Fitting a helical minibinder to a Campylobacter SMEK domain-containing protein

This site on the SMEK domain-containing protein from Campylobacter posed a problem of mixed chemistry. Its helices presented leucines, isoleucines and aromatic rings, interspersed with charged side chains and bordered by polar loops. A binder had to cover the greasy surface without stranding polar groups away from water. Every structure and every conclusion about binding here comes from computational prediction, not measurement.

The target sequence: MIRKEIIDSITKSIAILKYEIEHKQSLSDYSLNIYSENLYRDMLNVIYGYDLENANADNKNAEYIDLVDDKNKIFIQITSTKTKAKIDNTLKILETKPDFKIKILYLLDKPSPRDSSFDEWKNKYGIDVEKCLIDTKDLLKDINNLGQTKLGEIYSFFDTKILKTYTTEM

The starting binder, 69 residues long: NEFERIRKLLEEMLKEVQKMLEELEKEGGSPENEEQIEQAEVRISMIEFLMALNEILEKNEEEEEKKKQ

Here is the predicted structure of the unmutated complex.
């Protein structure tokens, strides 16, 4: 089940990126949100054992993607916006859902907030925000540290579906 | 080797998006161009993530082959 979702997500991301590049189309926000949503959601679920689902599917032009695992009380926002104000707004969810663990996955390099910002967030929410900020480099470190069984699962999906789709698709 | 085929395809895609980014940066000026520049940068980041994942998977396969010997 998760295996099929990962394969479908990666295949769609690569195929559409290739199509857009070949036709010089579409750096549109809508296309990007669809592909980053599927790829990183599936990777986060495999890497960390989460059951994340998309929470803002109706907002096709959003600068961010909200992923929620209600069972494990996990909220992850995927974004390219690096500002302190964005972090402030994301953390406001703790005012209504204080039992959730928050992460922000940056599609570009994650920001380096000032020490005073971390002090502010710790005083207000009681959390270490530095541990909440992740980027794709952090994901790759965690993937690289996965046991061989889990890497074999990722490889089997990547090799069987992506390679064959990629070599035969127009 | 399948990992090499994916690497070459991803490198080709990366070159094309980098070229698009360079052309957008030369035109400059408009809010629409600035948004397209960011979208190109995000696509570059996604391609680089897939390239790095491909390398991790390749190294893991090589280590598994050595253990069978």

In the starting model, the binder's first helix lay against target L17, K18 and I21. Its second helix ran from the loops around target L27 and L107, across Y40 and I143, to L151. A script chose the mutations, and each candidate was compared with the working design, the best found up to that point. All mutated positions belong to the binder.

The first candidate combined E to Q at position 16 with E to Y at position 41. E16 had rested against target I21, while E41 only grazed target L108. The predicted effect was strongly negative, and the binder could no longer be placed reliably. Neither peripheral contact offered a clear explanation, and the two mutations were not tested apart.

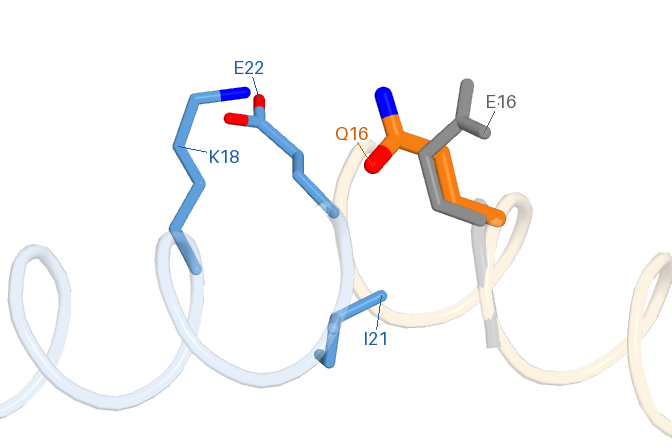
E to Q at position 16 near target K18, I21 and E22, with the old side chain gray, the new one orange and target residues blue. Each close-up shows one of several predicted models, with close polar atoms joined by dashes; the text follows the consensus of the predictions, so the two can differ.

Next came S to N at position 45 and N to Y at position 60. S45 had hydrogen-bonded to the backbone of target L107, and N60 had touched target L151. The predicted effect was positive, and this became the working design. N45 kept the backbone bond and added one to target T136, while Y60 spread across target Q148, L151, G152 and Y155. An amide can bridge polar partners, and a ring can lie in the space a glycine leaves on a helix, so either mutation could have helped.

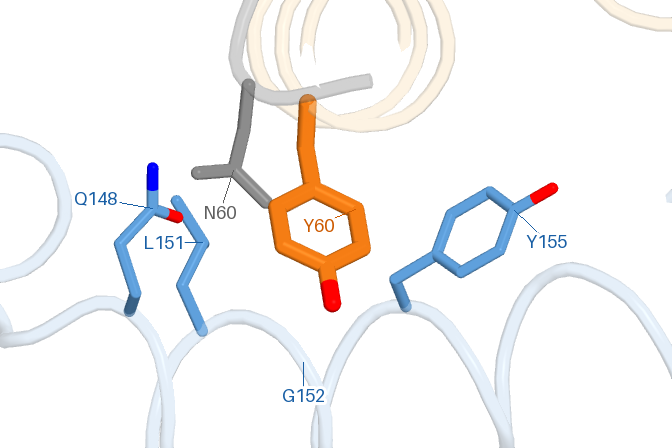
N to Y at position 60, with target Q148, L151, G152 and Y155.

Another candidate carried E to Y at position 38 and N to L at position 45. E38 had hydrogen-bonded to target S80, and N45 to target L107 and T136. The predicted effect was sharply negative, with no dependable binding arrangement. Leucine's side chain cannot hydrogen-bond and tyrosine is a bulky substitute for a carboxylate, so both polar attachments may have been disrupted.

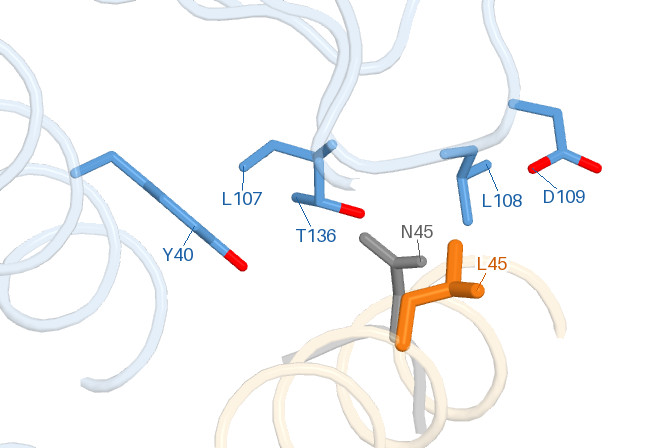
N to L at position 45, overlaid on the earlier pose, with target Y40, L107, L108 and T136.

F to M at position 3 was then paired with N to I at position 45. F3 had lain against target Y155 and L163, and N45 bridged target L107 and T136. Here the predicted effect was negative by a wide margin. M3 merely brushed target I7, and I45 touched target L108 and T136 without hydrogen bonds. This again suggested a need for polarity at 45, although the second mutation clouded the inference.

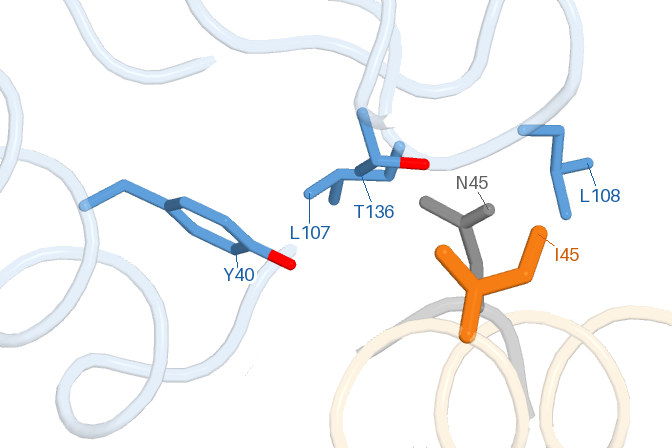
N to I at position 45, with target Y40, L107, L108 and T136.

The following candidate had Q to R at position 36 and L to N at position 53. Q36 had skimmed the target loop from S26 to S28, and L53 sat loosely among target M43, L140, I143 and I154. A large negative effect was predicted, and the binder's placement became uncertain. An amide in such oily surroundings could lose water without gaining a partner, but the arginine may also have contributed.

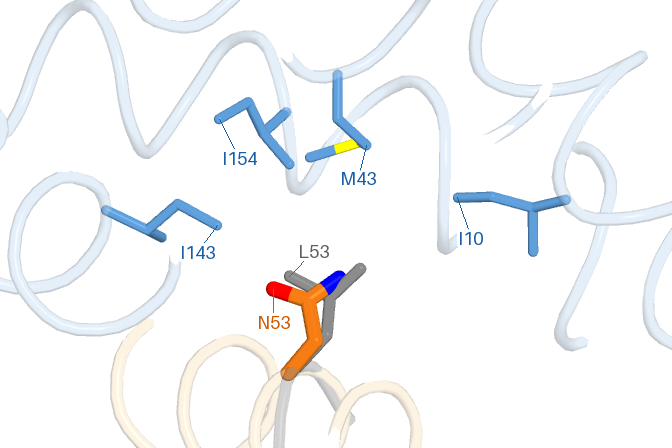
L to N at position 53, overlaid on the earlier pose, with target I10, M43, I143 and I154.

E to K at position 2 was tested alone. The glutamate had rested on target L163. The predicted effect was positive, and K2 joined the working design. The lysine kept that contact, reached target T167, hydrogen-bonded to target Y155 and formed a salt bridge with target D159. Reversing the charge near an aspartate probably turned repulsion into attraction, while lysine's hydrocarbon stem still suited the leucine.

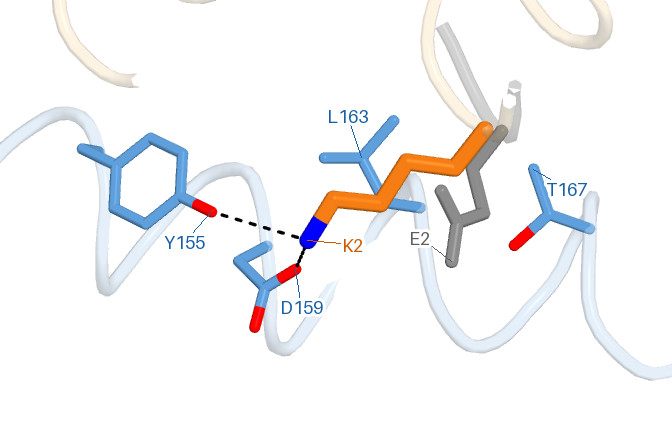
E to K at position 2, with target Y155, D159, L163 and T167.

K to V at position 2 came next, together with R to L at position 5. K2 held the contacts just described, and R5 lay against target T167 and hydrogen-bonded to its backbone. For this pair the predicted effect was negative. Neither new residue stayed in contact with the target, and the binder also lost the contacts of F3 with target L163 and of I6 and L9 with target Y166. The long, basic side chains may have been tethering this end of the helix.

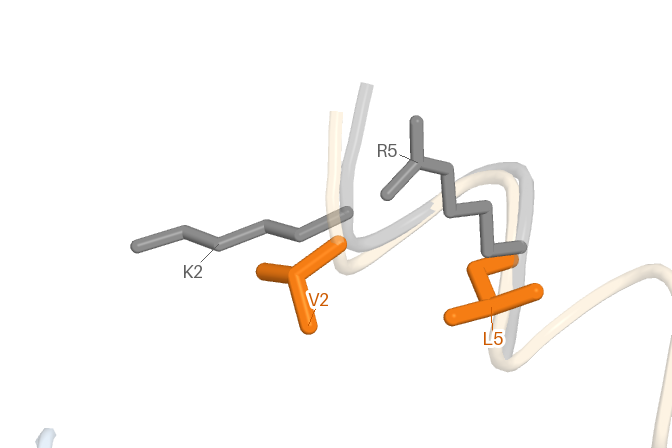
K to V at position 2 and R to L at position 5, with the old binder overlaid on the new pose and no target residue close enough to draw.

F to M at position 3 returned, now with E to K at position 16. F3 had touched target Y155 and L163, and E16 target I21. The predicted effect was neutral, so the working design stood. M3 met target Y155 and F158, and K16 still leaned on I21, though binder K2 lost its hydrogen bond to Y155. This tolerance cast suspicion on the earlier partners of mutations at these sites, I45 and Y41, with the caveat that the backgrounds differed.

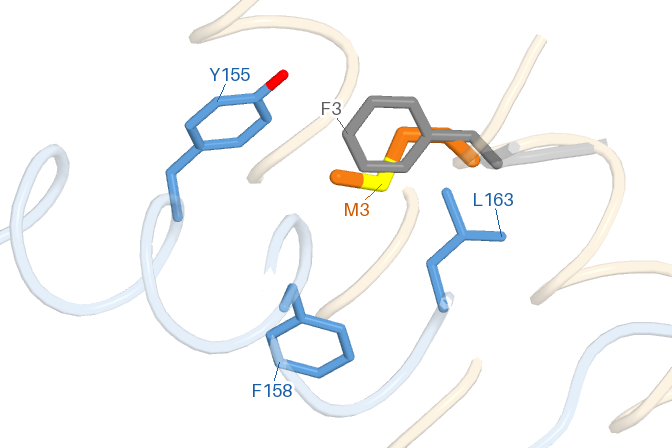
F to M at position 3, with target Y155, F158 and L163.

The next pair was E to F at position 35 and Y to I at position 60. E35 had made glancing contact with target D29, whereas Y60 covered the patch around target G152. The predicted effect was heavily negative, and no trustworthy complex emerged. Branched isoleucine seemed a poor stand-in for a flat ring, though phenylalanine beside a polar loop might also have been costly.

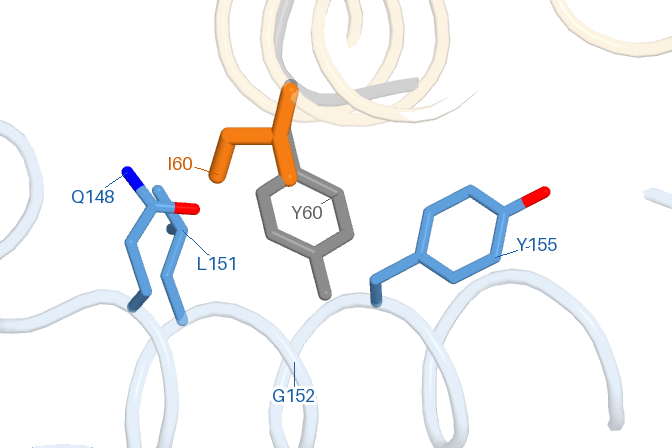
Y to I at position 60, overlaid on the earlier pose, with target Q148, L151, G152 and Y155.

R to Y at position 43 was made on its own. The arginine had lain along target L17, L27 and L32 and formed a salt bridge with target E20. The predicted effect was essentially nil, and R43 stayed. Tyrosine retained only the L17 contact, so the salt bridge appeared dispensable, at least with another large, polar-tipped residue in place.

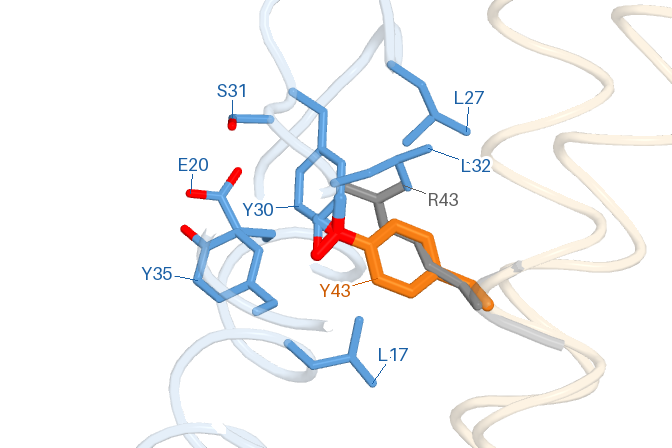
R to Y at position 43, with target L17, E20, L27, Y30 and L32.

M to I at position 20 was combined with M to F at position 46. M20 had touched target I21, and M46 sat against target L32, S36 and L39. The predicted effect was positive, and both were carried into the working design. I20 only brushed target L27, but F46 contacted target S13, L17, S36, L39 and Y40. A rigid ring filling the space between target helices was the likelier source of the gain, although neither mutation was isolated.

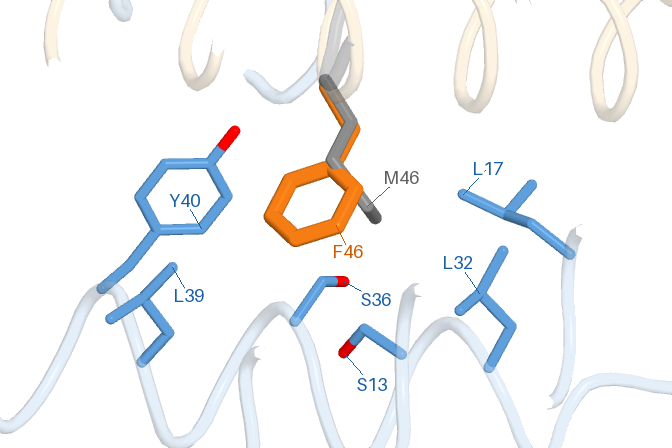
M to F at position 46, with target S13, L17, L32, S36, L39 and Y40.

Then came R to L at position 43. Besides its leucine contacts and salt bridge to target E20, R43 now hydrogen-bonded to the backbone of target D29. This single mutation had a large negative predicted effect, leaving the binder without a credible position. Since tyrosine had been tolerated, lost charge alone was an unlikely explanation. Leucine may have lacked the reach or polar tip the other two shared, or the intervening mutations may have made the site less forgiving.

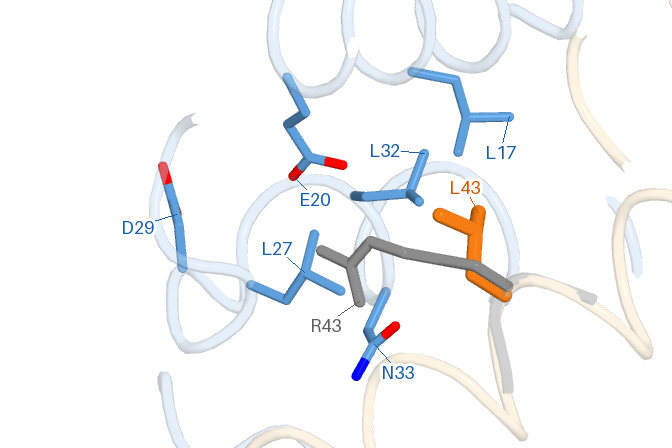
R to L at position 43, overlaid on the earlier pose, with target L17, E20, L27, D29, L32 and N33.

Q to M at position 36 was also tested singly. The glutamine had by now formed a hydrogen bond to target S26. The predicted effect proved strongly negative. M36 found no lasting partner, the binder shifted, and its I6 lost contact with target L163. Methionine is similar in length but lacks the amide, which suggested that this hydrogen bond helped set the binder's position.

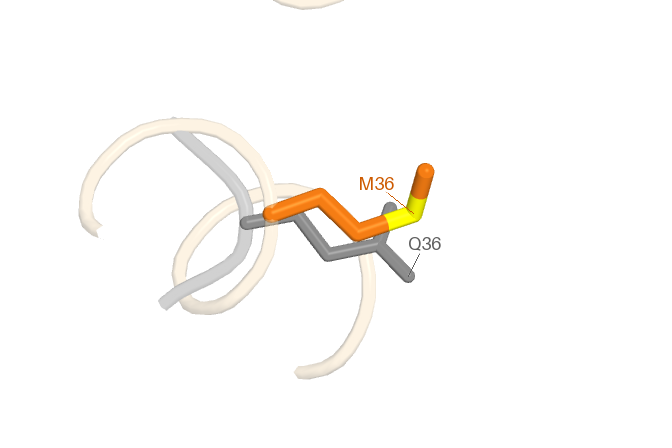
Q to M at position 36, with the old binder overlaid on the new pose and no target residue close enough to draw.

Another candidate joined I to F at position 6 with F to Y at position 49. I6 had nestled among target I162, L163, Y166 and T167, and F49 among target Y40, T136, L140 and I143. The predicted effect was severely negative, and the models gave no reliable arrangement. Both sites may have been too snug for more bulk, and tyrosine also brought a hydroxyl into largely nonpolar surroundings.

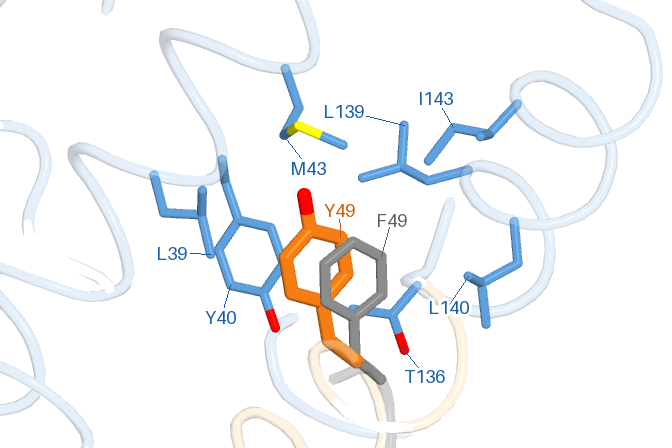
F to Y at position 49, overlaid on the earlier pose, with target L39, Y40, M43, T136, L139, L140 and I143.

F to V at position 49 was then tried with Y to Q at position 60. F49 occupied the hydrophobic pocket beside target I143, and Y60 lay over target L151 and G152. Their replacement had a large negative predicted effect, and the complex was poorly defined. Valine would probably leave a cavity and glutamine would cover less surface, but the two costs could not be separated.

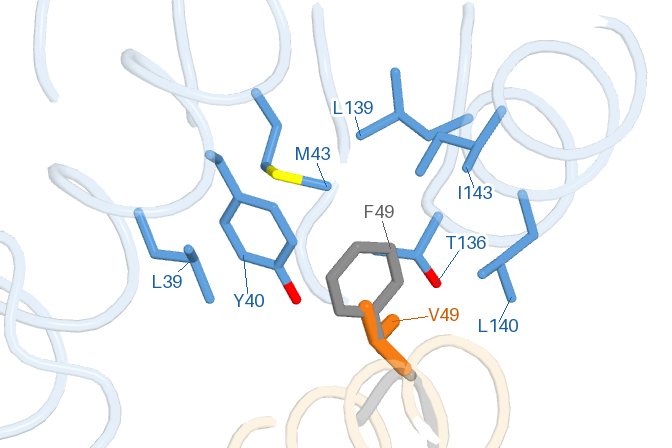
F to V at position 49, overlaid on the earlier pose, with target L39, Y40, M43, T136, L139, L140 and I143.

N to R at position 54 accompanied Y to S at position 60. N54 had rested against target F158, and Y60 spanned the target helix from Q148 to Y155. The predicted effect was markedly negative, with no convincing placement. Serine could scarcely replace the ring's surface, though this replacement of Y60, like the others, came with a second mutation.

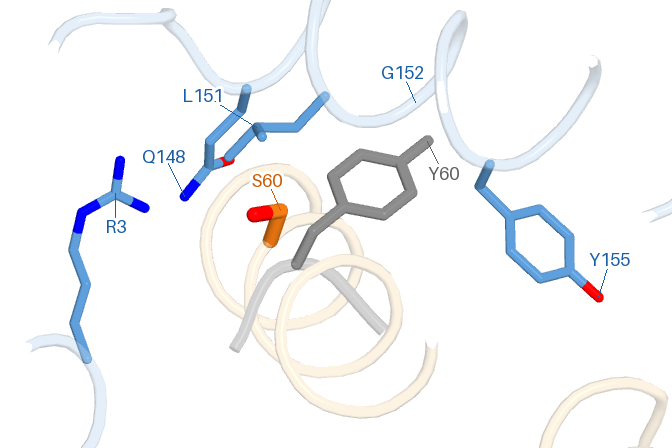
Y to S at position 60, with target R3, Q148, L151, G152 and Y155.

K to R at position 67 changed a residue that just reached target Q148. The predicted effect was neutral, and the lysine was retained. Arginine made fuller contact with Q148, but a conservative exchange near the binder's end presumably added little.

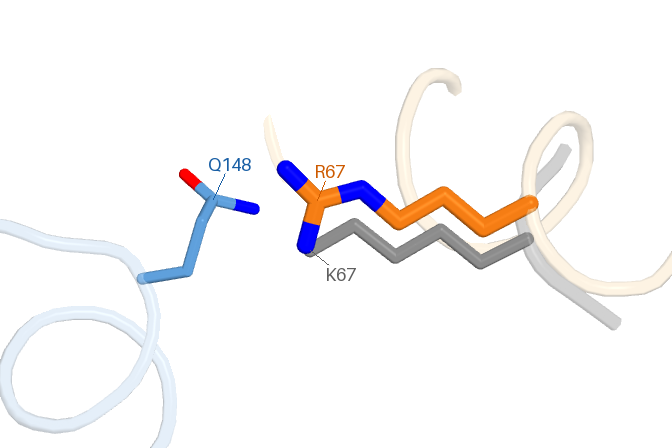
K to R at position 67, with target Q148.

L to Y at position 10 was paired with F to Y at position 49. L10 had lightly touched target I14, and F49 sat against target Y40, T136, L140 and I143. The predicted effect was deeply negative, and the binding arrangement was unresolved. Y49 had now fared badly with two different partners, which implicated its hydroxyl without clearing Y10.

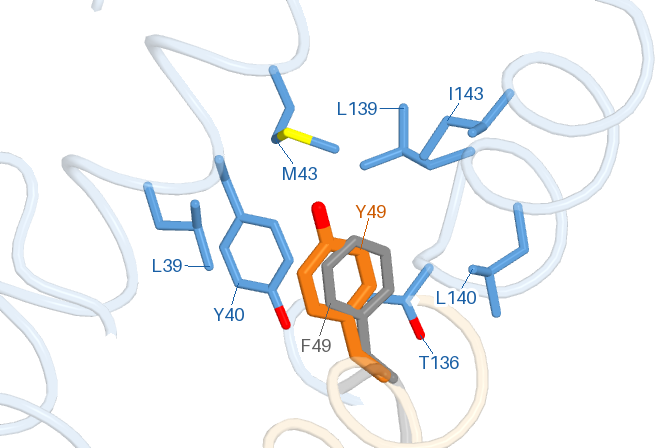
F to Y at position 49, overlaid on the earlier pose, with target L39, Y40, M43, T136, L139, L140 and I143.

F to V at position 3 was made alone, replacing the ring that lay on target Y155 and L163. The predicted effect was negative. V3 hardly reached L163, binder K2 lost its hydrogen bond to Y155, and binder M13 left target I21. Methionine had once been tolerated here despite losing the same hydrogen bond, so hydrophobic reach probably mattered more than aromaticity.

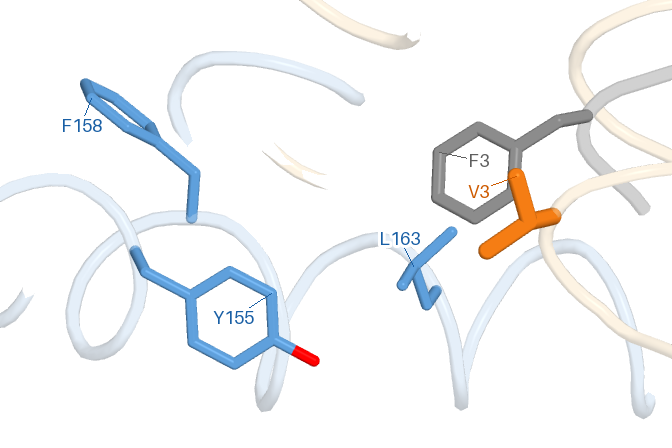
F to V at position 3, with target Y155, F158 and L163.

The best design overall carried E to K at position 2, M to I at position 20, S to N at position 45, M to F at position 46 and N to Y at position 60. Its predicted interface was confident, and its computed advantage over the start was large.

The final sequence: NKFERIRKLLEEMLKEVQKILEELEKEGGSPENEEQIEQAEVRINFIEFLMALNEILEKYEEEEEKKKQ

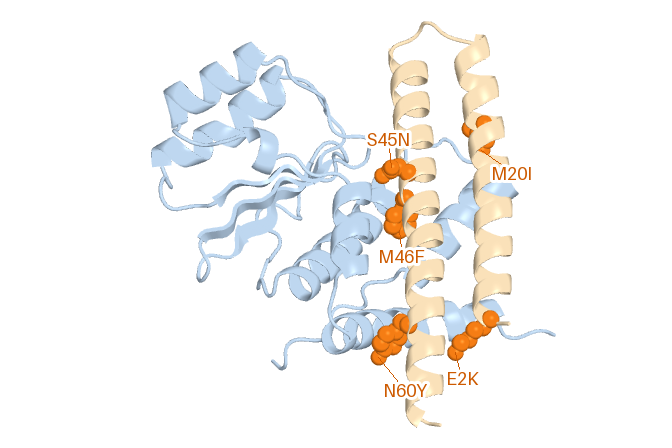
The whole final complex, with the target pale blue, the binder pale orange and side chains that differ from the start as orange spheres.

For this target, the predictions favored a hydrophobic stripe along the binder's second helix: phenylalanine at 46 against target L17, L39 and Y40, phenylalanine at 49 against target L140 and I143, leucine at 53, and tyrosine at 60 over target G152. On the first helix they favored lysine at 2 beside target D159, a long hydrophobic residue at 3, and keeping R5 and I6 against the target helix around T167. Polar attachments completed the interface, with glutamine at 36 for target S26, glutamate at 38 for target S80, asparagine at 45 for target L107 and T136, and a large, polar-tipped residue at 43.

The clearest things to avoid, each tested alone, were valine at 3, methionine at 36 and leucine at 43. On the weaker evidence of paired mutations, the predictions also disfavored aliphatic residues at 45, tyrosine or valine at 49, asparagine at 53 and loss of the ring at 60.